# Fitting a helical minibinder to a DUF2922 protein

The site on this DUF2922 domain-containing protein from Alicyclobacillaceae posed a problem of mixed chemistry. Hydrophobic side chains from its strands, helix and loops lay among charged residues and backbone groups. Burying nonpolar surface is generally favorable, but any polar group stripped of water along the way needs a new partner.

Target sequence: MAAKVSLHLMFMTDRNKKVRIAIPNPKQPVDPTAVQNAAQLIVEKGVFDLPQGKIVQALPAEQTQTDTSSVS

Starting binder, 82 residues: SEARVEAYASYVLDAVDSGKEDGDFEGFMERMLEEEPEVFPQVALLALATNMIARGSEEVSRKLEPLLERAREVVRRRRAQQ

Nothing here was measured; structures and outcomes alike were computed. Each variant was made from, and compared with, the best design up to that point, called the baseline. Its mutations were carried forward only if it became the new baseline.

## The target's helix end and neighboring strand

Leu45Asn changed a residue of binder helix 3 that lay against target Leu41, Ile42, Lys45, Val47 and Phe48. The prediction was a loss in affinity. Asparagine retained only Phe48, suggesting that the lost packing mattered in this background.

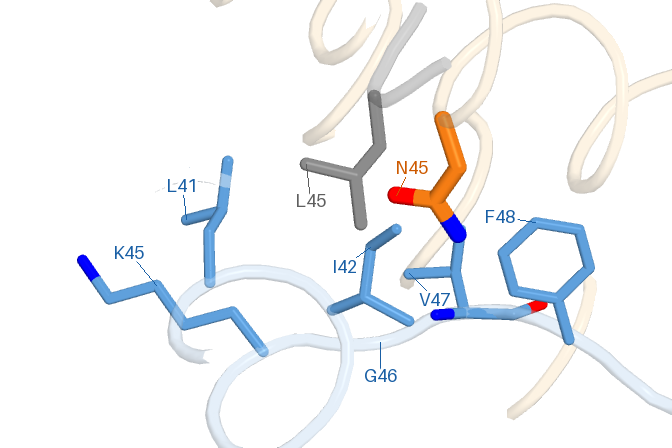
Leu45Asn, with the old side chain in gray, the new one in orange, and target residues including Leu41, Val47 and Phe48 in blue. Dashes in these pictures mark polar contacts in a single prediction; the description keeps to bonds found in a majority of the models.

Glu2Met replaced a helix 1 glutamate that only grazed target Arg20 and Leu50. This variant was predicted to be a far stronger binder and became the baseline. Methionine settled against target Ile21, Phe48 and Leu50, probably burying a hydrophobic patch poorly suited to a carboxylate. Binder Glu6 also gained packing and a hydrogen bond at the backbone of target Ala22, and binder Leu46 met target Ile21.

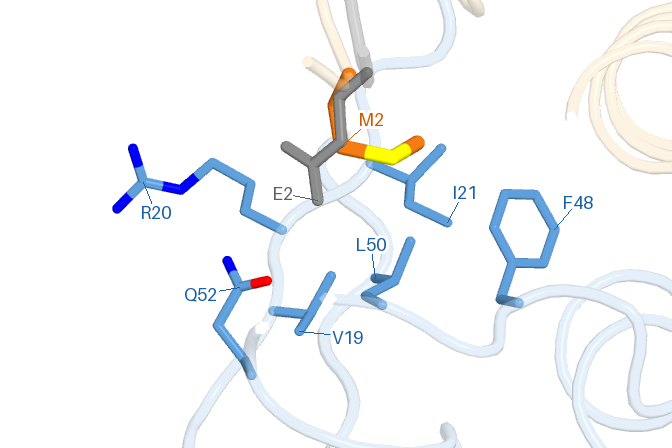
Glu2Met beside target Arg20, Ile21, Phe48 and Leu50.

Leu46Lys/Arg72Glu altered that leucine and a helix 4 arginine, which touched target Lys45 and Val47 and hydrogen-bonded to the Lys45 backbone. Predicted binding dropped. Glu72 formed a salt bridge with target Lys45, while Lys46 kept target Ile21 and bonded to the Ala22 backbone. However, binder Met2 lost Ile21 and Glu6 lost Ala22, so the new polar contacts may have cost more than they supplied.

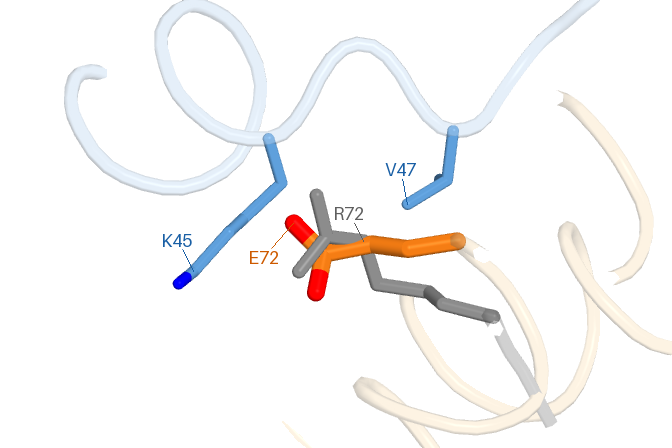
Arg72Glu with target Lys45 and Val47.

Ala54Met/Arg72Lys changed the same arginine and an alanine at the fringe of target residues Pro24 to Lys27. Under these mutations, modelled binding was worse. Methionine found no firmer contact, and lysine kept the like charge near target Lys45 without arginine's packing or hydrogen bond. Binder Ile53 also lost its hold on target Pro26 and Lys27. Either mutation could have been responsible.

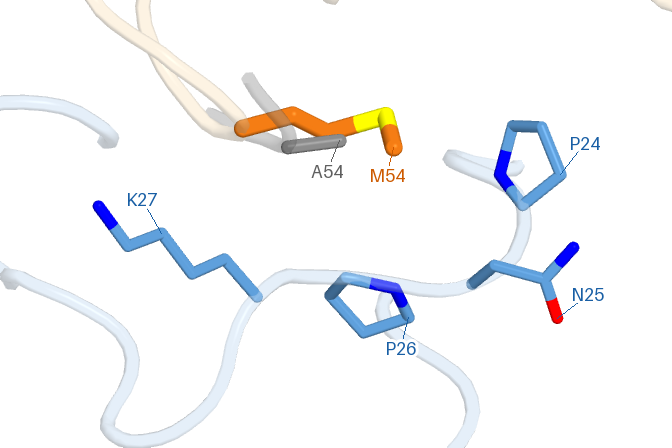
Ala54Met alongside target Pro24, Asn25, Pro26 and Lys27.

Leu45Asn/Arg72Asp replaced two residues that both rested on target Lys45 and Val47. The interface was predicted to bind better, and this became the baseline. Asn45 touched only Lys45, with which Asp72 formed a salt bridge as binder Leu68 and Glu69 lost their contacts there. Since Leu45Asn had been unfavorable earlier, charge pairing was a plausible source of the gain, although Asp72 was not tested alone.

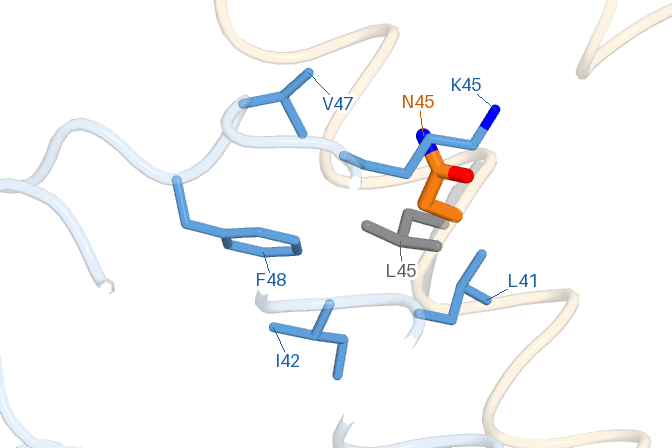
Leu45Asn among target Leu41, Ile42, Lys45, Val47 and Phe48.

Glu6Arg/Leu33Met changed the partner of target Ala22 and a helix 2 residue with no lasting target contact. The computed result was a loss in affinity. Arg6 preserved the Ala22 contacts and Met33 stayed out of the interface. Binder Leu46 lost target Ile21 while Asn45 gained target Val47, an exchange that did not clearly explain the result.

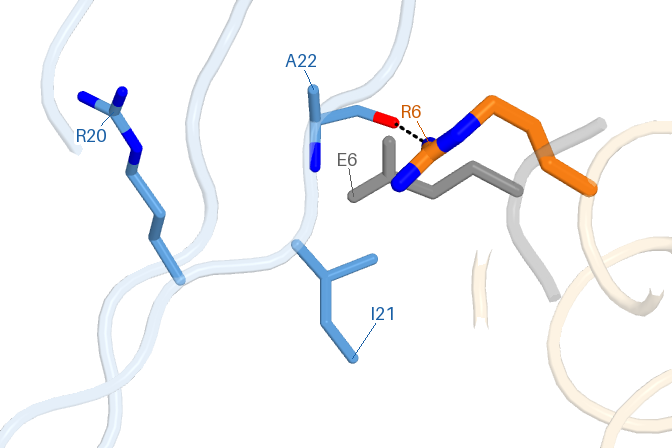
Glu6Arg next to target Arg20, Ile21 and Ala22.

## The pocket between strands and helix, and its margins

Met52Gln/Ile53Val altered neighbors on helix 3. Met52 covered target Asn37 and Ala38. Ile53 sat among target Leu7, Leu9, Ile23, Pro26, Val35 and Ala38, its backbone hydrogen-bonded to that of Lys27. The variant was a weaker binder in the prediction. Glutamine only skimmed the target helix, and the shorter valine lost Leu7, Leu9 and Ala38, so reduced burial at either position was a likely cause.

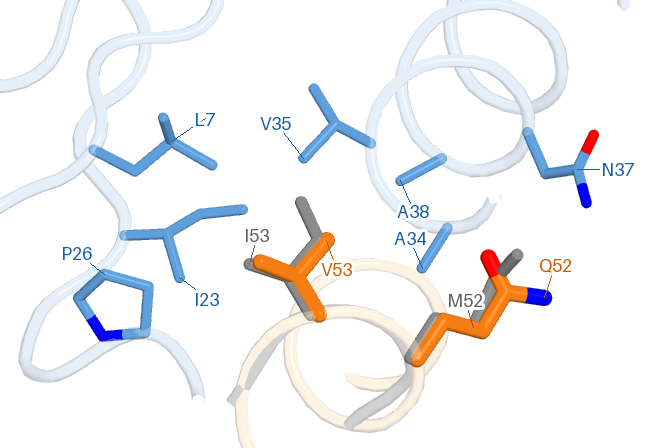
Met52Gln and Ile53Val with target residues including Leu7, Ile23, Val35, Asn37 and Ala38.

Ile53Glu changed the occupant of that pocket alone. Predicted binding dropped sharply. Glutamate touched target Leu7, Ile23 and Val35 and bonded to the Val35 backbone, but the link to Lys27 disappeared, as did the hydrogen bond from binder Gln42 to the backbone of target Val47. The new bond probably could not repay the cost of burying a charge among hydrocarbon side chains.

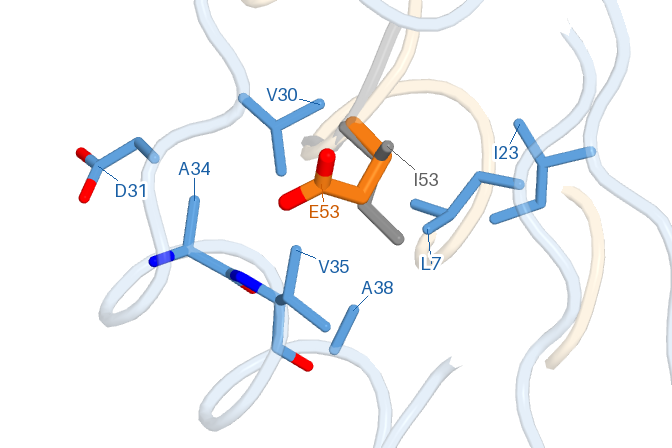
Ile53Glu amid target Leu7, Ile23, Val35 and Ala38.

Leu46Phe enlarged the residue resting on target Ile21. With this mutation, computed binding was worse. The ring reached target Ile23 as well, but binder Met2 lost target Ile21 and Leu50, and Glu6 lost its hydrogen bond to Ala22. The added bulk seemed to displace useful helix 1 contacts.

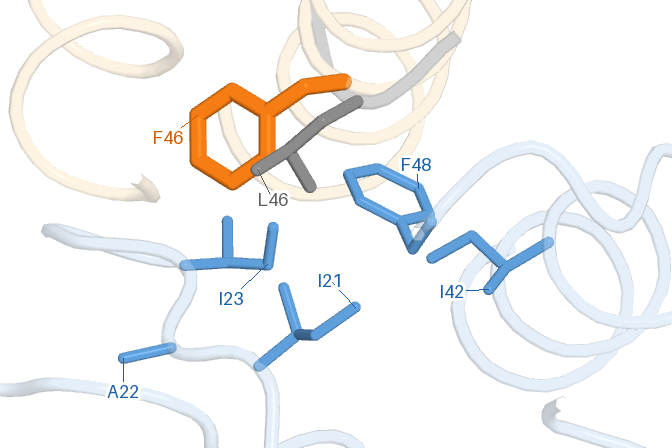
Leu46Phe near target Ile21, Ile23, Ile42 and Phe48.

Ala54Pro replaced the alanine that lightly brushed target Pro24 to Lys27. The modelled interface bound far worse. Proline touched Lys27, but binder Ile53 lost its backbone bond to that residue and its packing on Pro26. Proline lacks an amide hydrogen and restricts the backbone, so it may have distorted this part of helix 3.

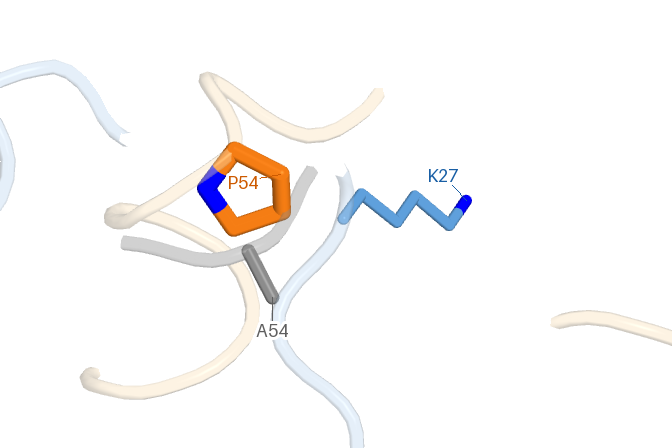
Ala54Pro beside target Lys27, with the old binder superimposed on the new pose.

## Along binder helix 3

Asn45Ile put a branched hydrophobic residue where asparagine touched only target Lys45. The prediction was essentially no change in affinity, and Asn45 stayed. Isoleucine added target Leu41, Ile42 and Val47, yet with Asp72 present this brought no evident benefit. The value of packing here may have depended on side-chain shape and surroundings.

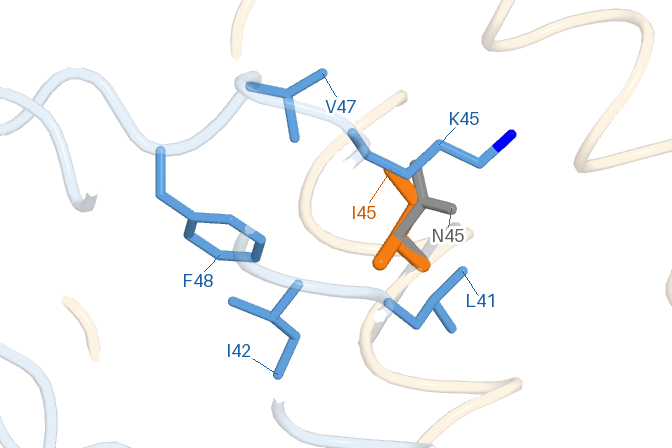
Asn45Ile with target Leu41, Ile42, Lys45, Val47 and Phe48.

Glu6Gln/Ala49Val changed residues lying against target Ala22 and Ala38, respectively. Set against the baseline, this was predicted to be a weaker binder. Gln6 kept the hydrogen bond but not the packing, and Val49 added target Ile42. Meanwhile, binder Gln42 lost its bond to target Val47, and binder Leu46 and Thr50 parted from target Ile21 and Ile23. Valine may have wedged the surfaces apart, though its effect was not isolated.

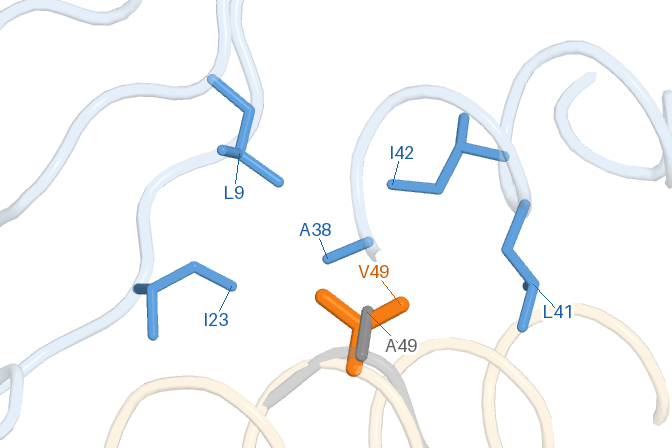
Ala49Val facing target Leu9, Ile23, Ala38, Leu41 and Ile42.

Pro41Phe/Ile53Met altered a proline on target Val47 together with the pocket isoleucine. Computed binding fell steeply. Phe41 spread over target Lys45, Gly46 and Val47, while Met53 lost target Leu7 and Pro26, and binder Gln42 again lost its hydrogen bond. Poorer pocket fit, crowding near Val47, or both could have contributed.

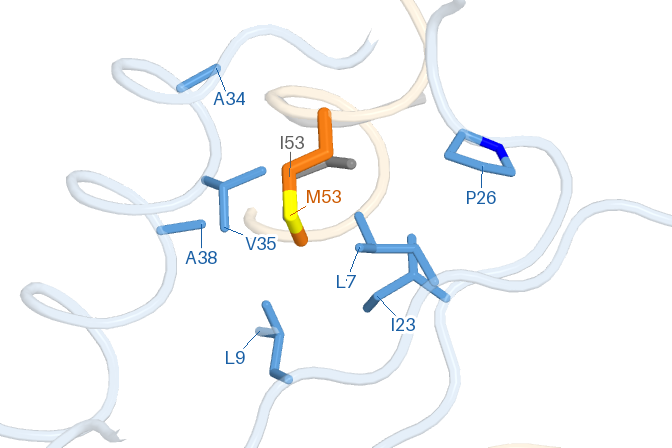
Ile53Met among target Leu7, Leu9, Ile23, Pro26, Val35 and Ala38.

## The flanks of the site

Met2Glu/Pro41Val changed the methionine covering target Ile21, Phe48 and Leu50, and the proline on Val47. Under this pair, predicted binding was worse. Val41 kept Val47, whereas Glu2 traded the hydrophobic patch for a hydrogen bond to target Gln52. Given the earlier single mutation at position 2, uncovering that patch was the likelier cause.

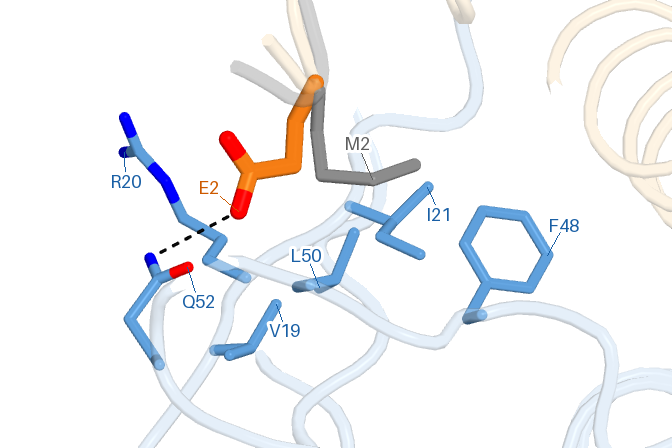
Met2Glu near target Ile21, Phe48, Leu50 and Gln52.

Thr50Phe placed an aromatic ring where threonine met target Ile23. The modelled interface bound about as well as before, so Thr50 remained. Phenylalanine also reached target Pro24, but this extra contact apparently offered little net benefit.

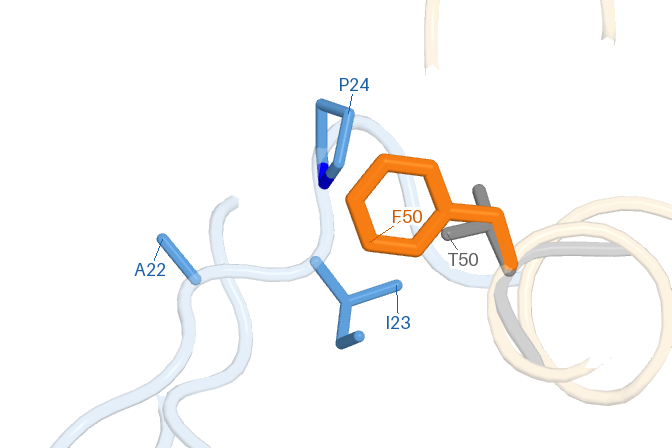
Thr50Phe alongside target Ala22, Ile23 and Pro24.

Met2Asp/Ala54Asp introduced carboxylates in place of the methionine on the hydrophobic patch and the alanine bordering target Pro24 to Lys27. The prediction was a large loss in affinity. Asp2 made no stable contact, while Asp54 touched target Pro26 and Lys27 and bonded to the Lys27 backbone. The binder shifted on the target, losing the hydrogen bonds made by its Glu6 and Gln42. Removing methionine probably contributed, but the two effects could not be separated.

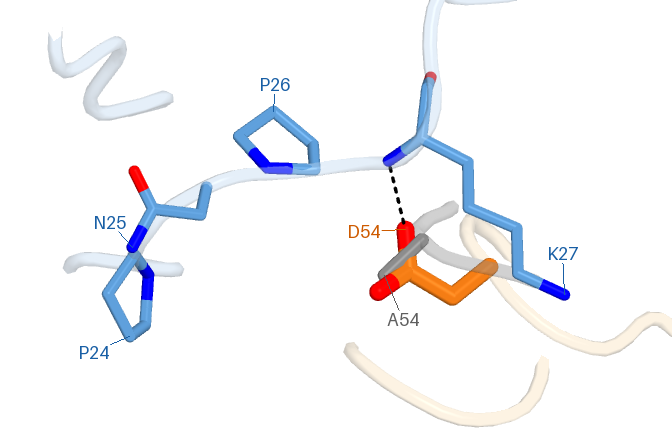
Ala54Asp with target Pro24, Asn25, Pro26 and Lys27.

Pro41Ala/Asp72Arg replaced the proline on target Val47 and the aspartate paired with target Lys45. This variant was predicted to be a stronger binder and became the baseline. Ala41 kept Val47, and Arg72 regained its packing on Lys45 and Val47 and its bond to the Lys45 backbone, despite the like charge. Binder Asn45 added target Ile42, Val47 and Phe48. Alanine may have let helix 3 settle better, or arginine may have suited this background; neither change was made alone.

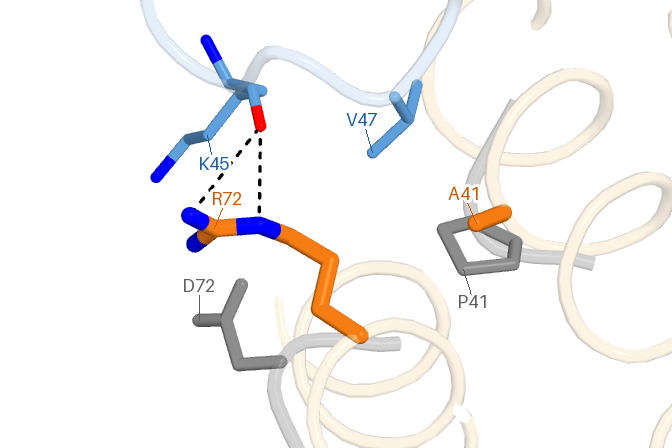
Pro41Ala and Asp72Arg beside target Lys45 and Val47.

Thr50Trp brought a still larger ring to the position touching target Ile23. With tryptophan, computed binding was worse. Like phenylalanine, it added target Pro24, but now binder Met2 lost target Leu50 and Glu6 lost target Ala22. The indole may have been too bulky to leave helix 1 undisturbed.

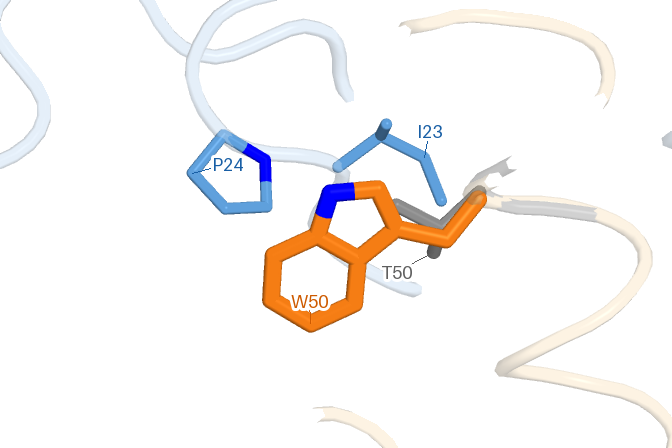
Thr50Trp against target Ile23 and Pro24.

## The interface as a whole

The best design overall was the Pro41Ala/Asp72Arg variant, predicted to bind far better than the start. Because position 72 had returned to arginine, its net mutations were Glu2Met/Pro41Ala/Leu45Asn.

Final sequence: SMARVEAYASYVLDAVDSGKEDGDFEGFMERMLEEEPEVFAQVANLALATNMIARGSEEVSRKLEPLLERAREVVRRRRAQQ

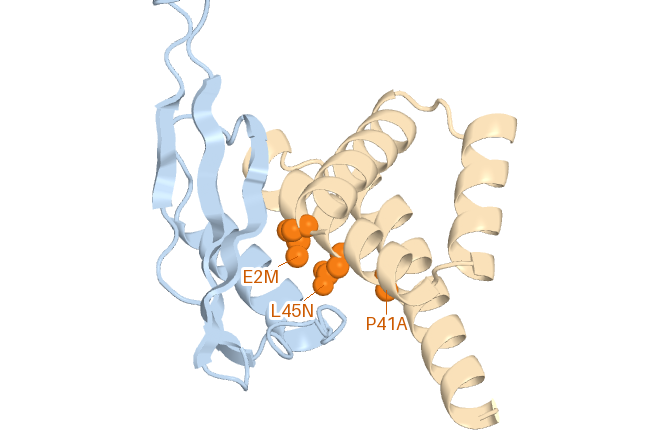
The final complex, with the target in pale blue, the binder in pale orange and side chains that differ from the start as orange spheres.

The predictions favored two hydrophobic anchors on the binder: methionine at position 2, over target Ile21, Phe48 and Leu50, and isoleucine at 53, in the pocket between strands and helix. Around them, the best design kept Leu46, Met52 and small residues at 41, 49 and 54, while Glu6, Gln42 and the Ile53 backbone hydrogen-bonded to the target's main chain. Binder positions 45 and 72, near target Lys45, appeared to depend on context. Asparagine and isoleucine served about equally at 45 alongside Asp72, and aspartate and arginine at 72 each featured in a favorable pair.

The predictions disfavored acidic residues at either anchor, proline at 54, phenylalanine at 46 and tryptophan at 50, where threonine or phenylalanine sufficed. Above all, they favored keeping both anchors seated and the backbone hydrogen bonds intact over adding contacts at their expense.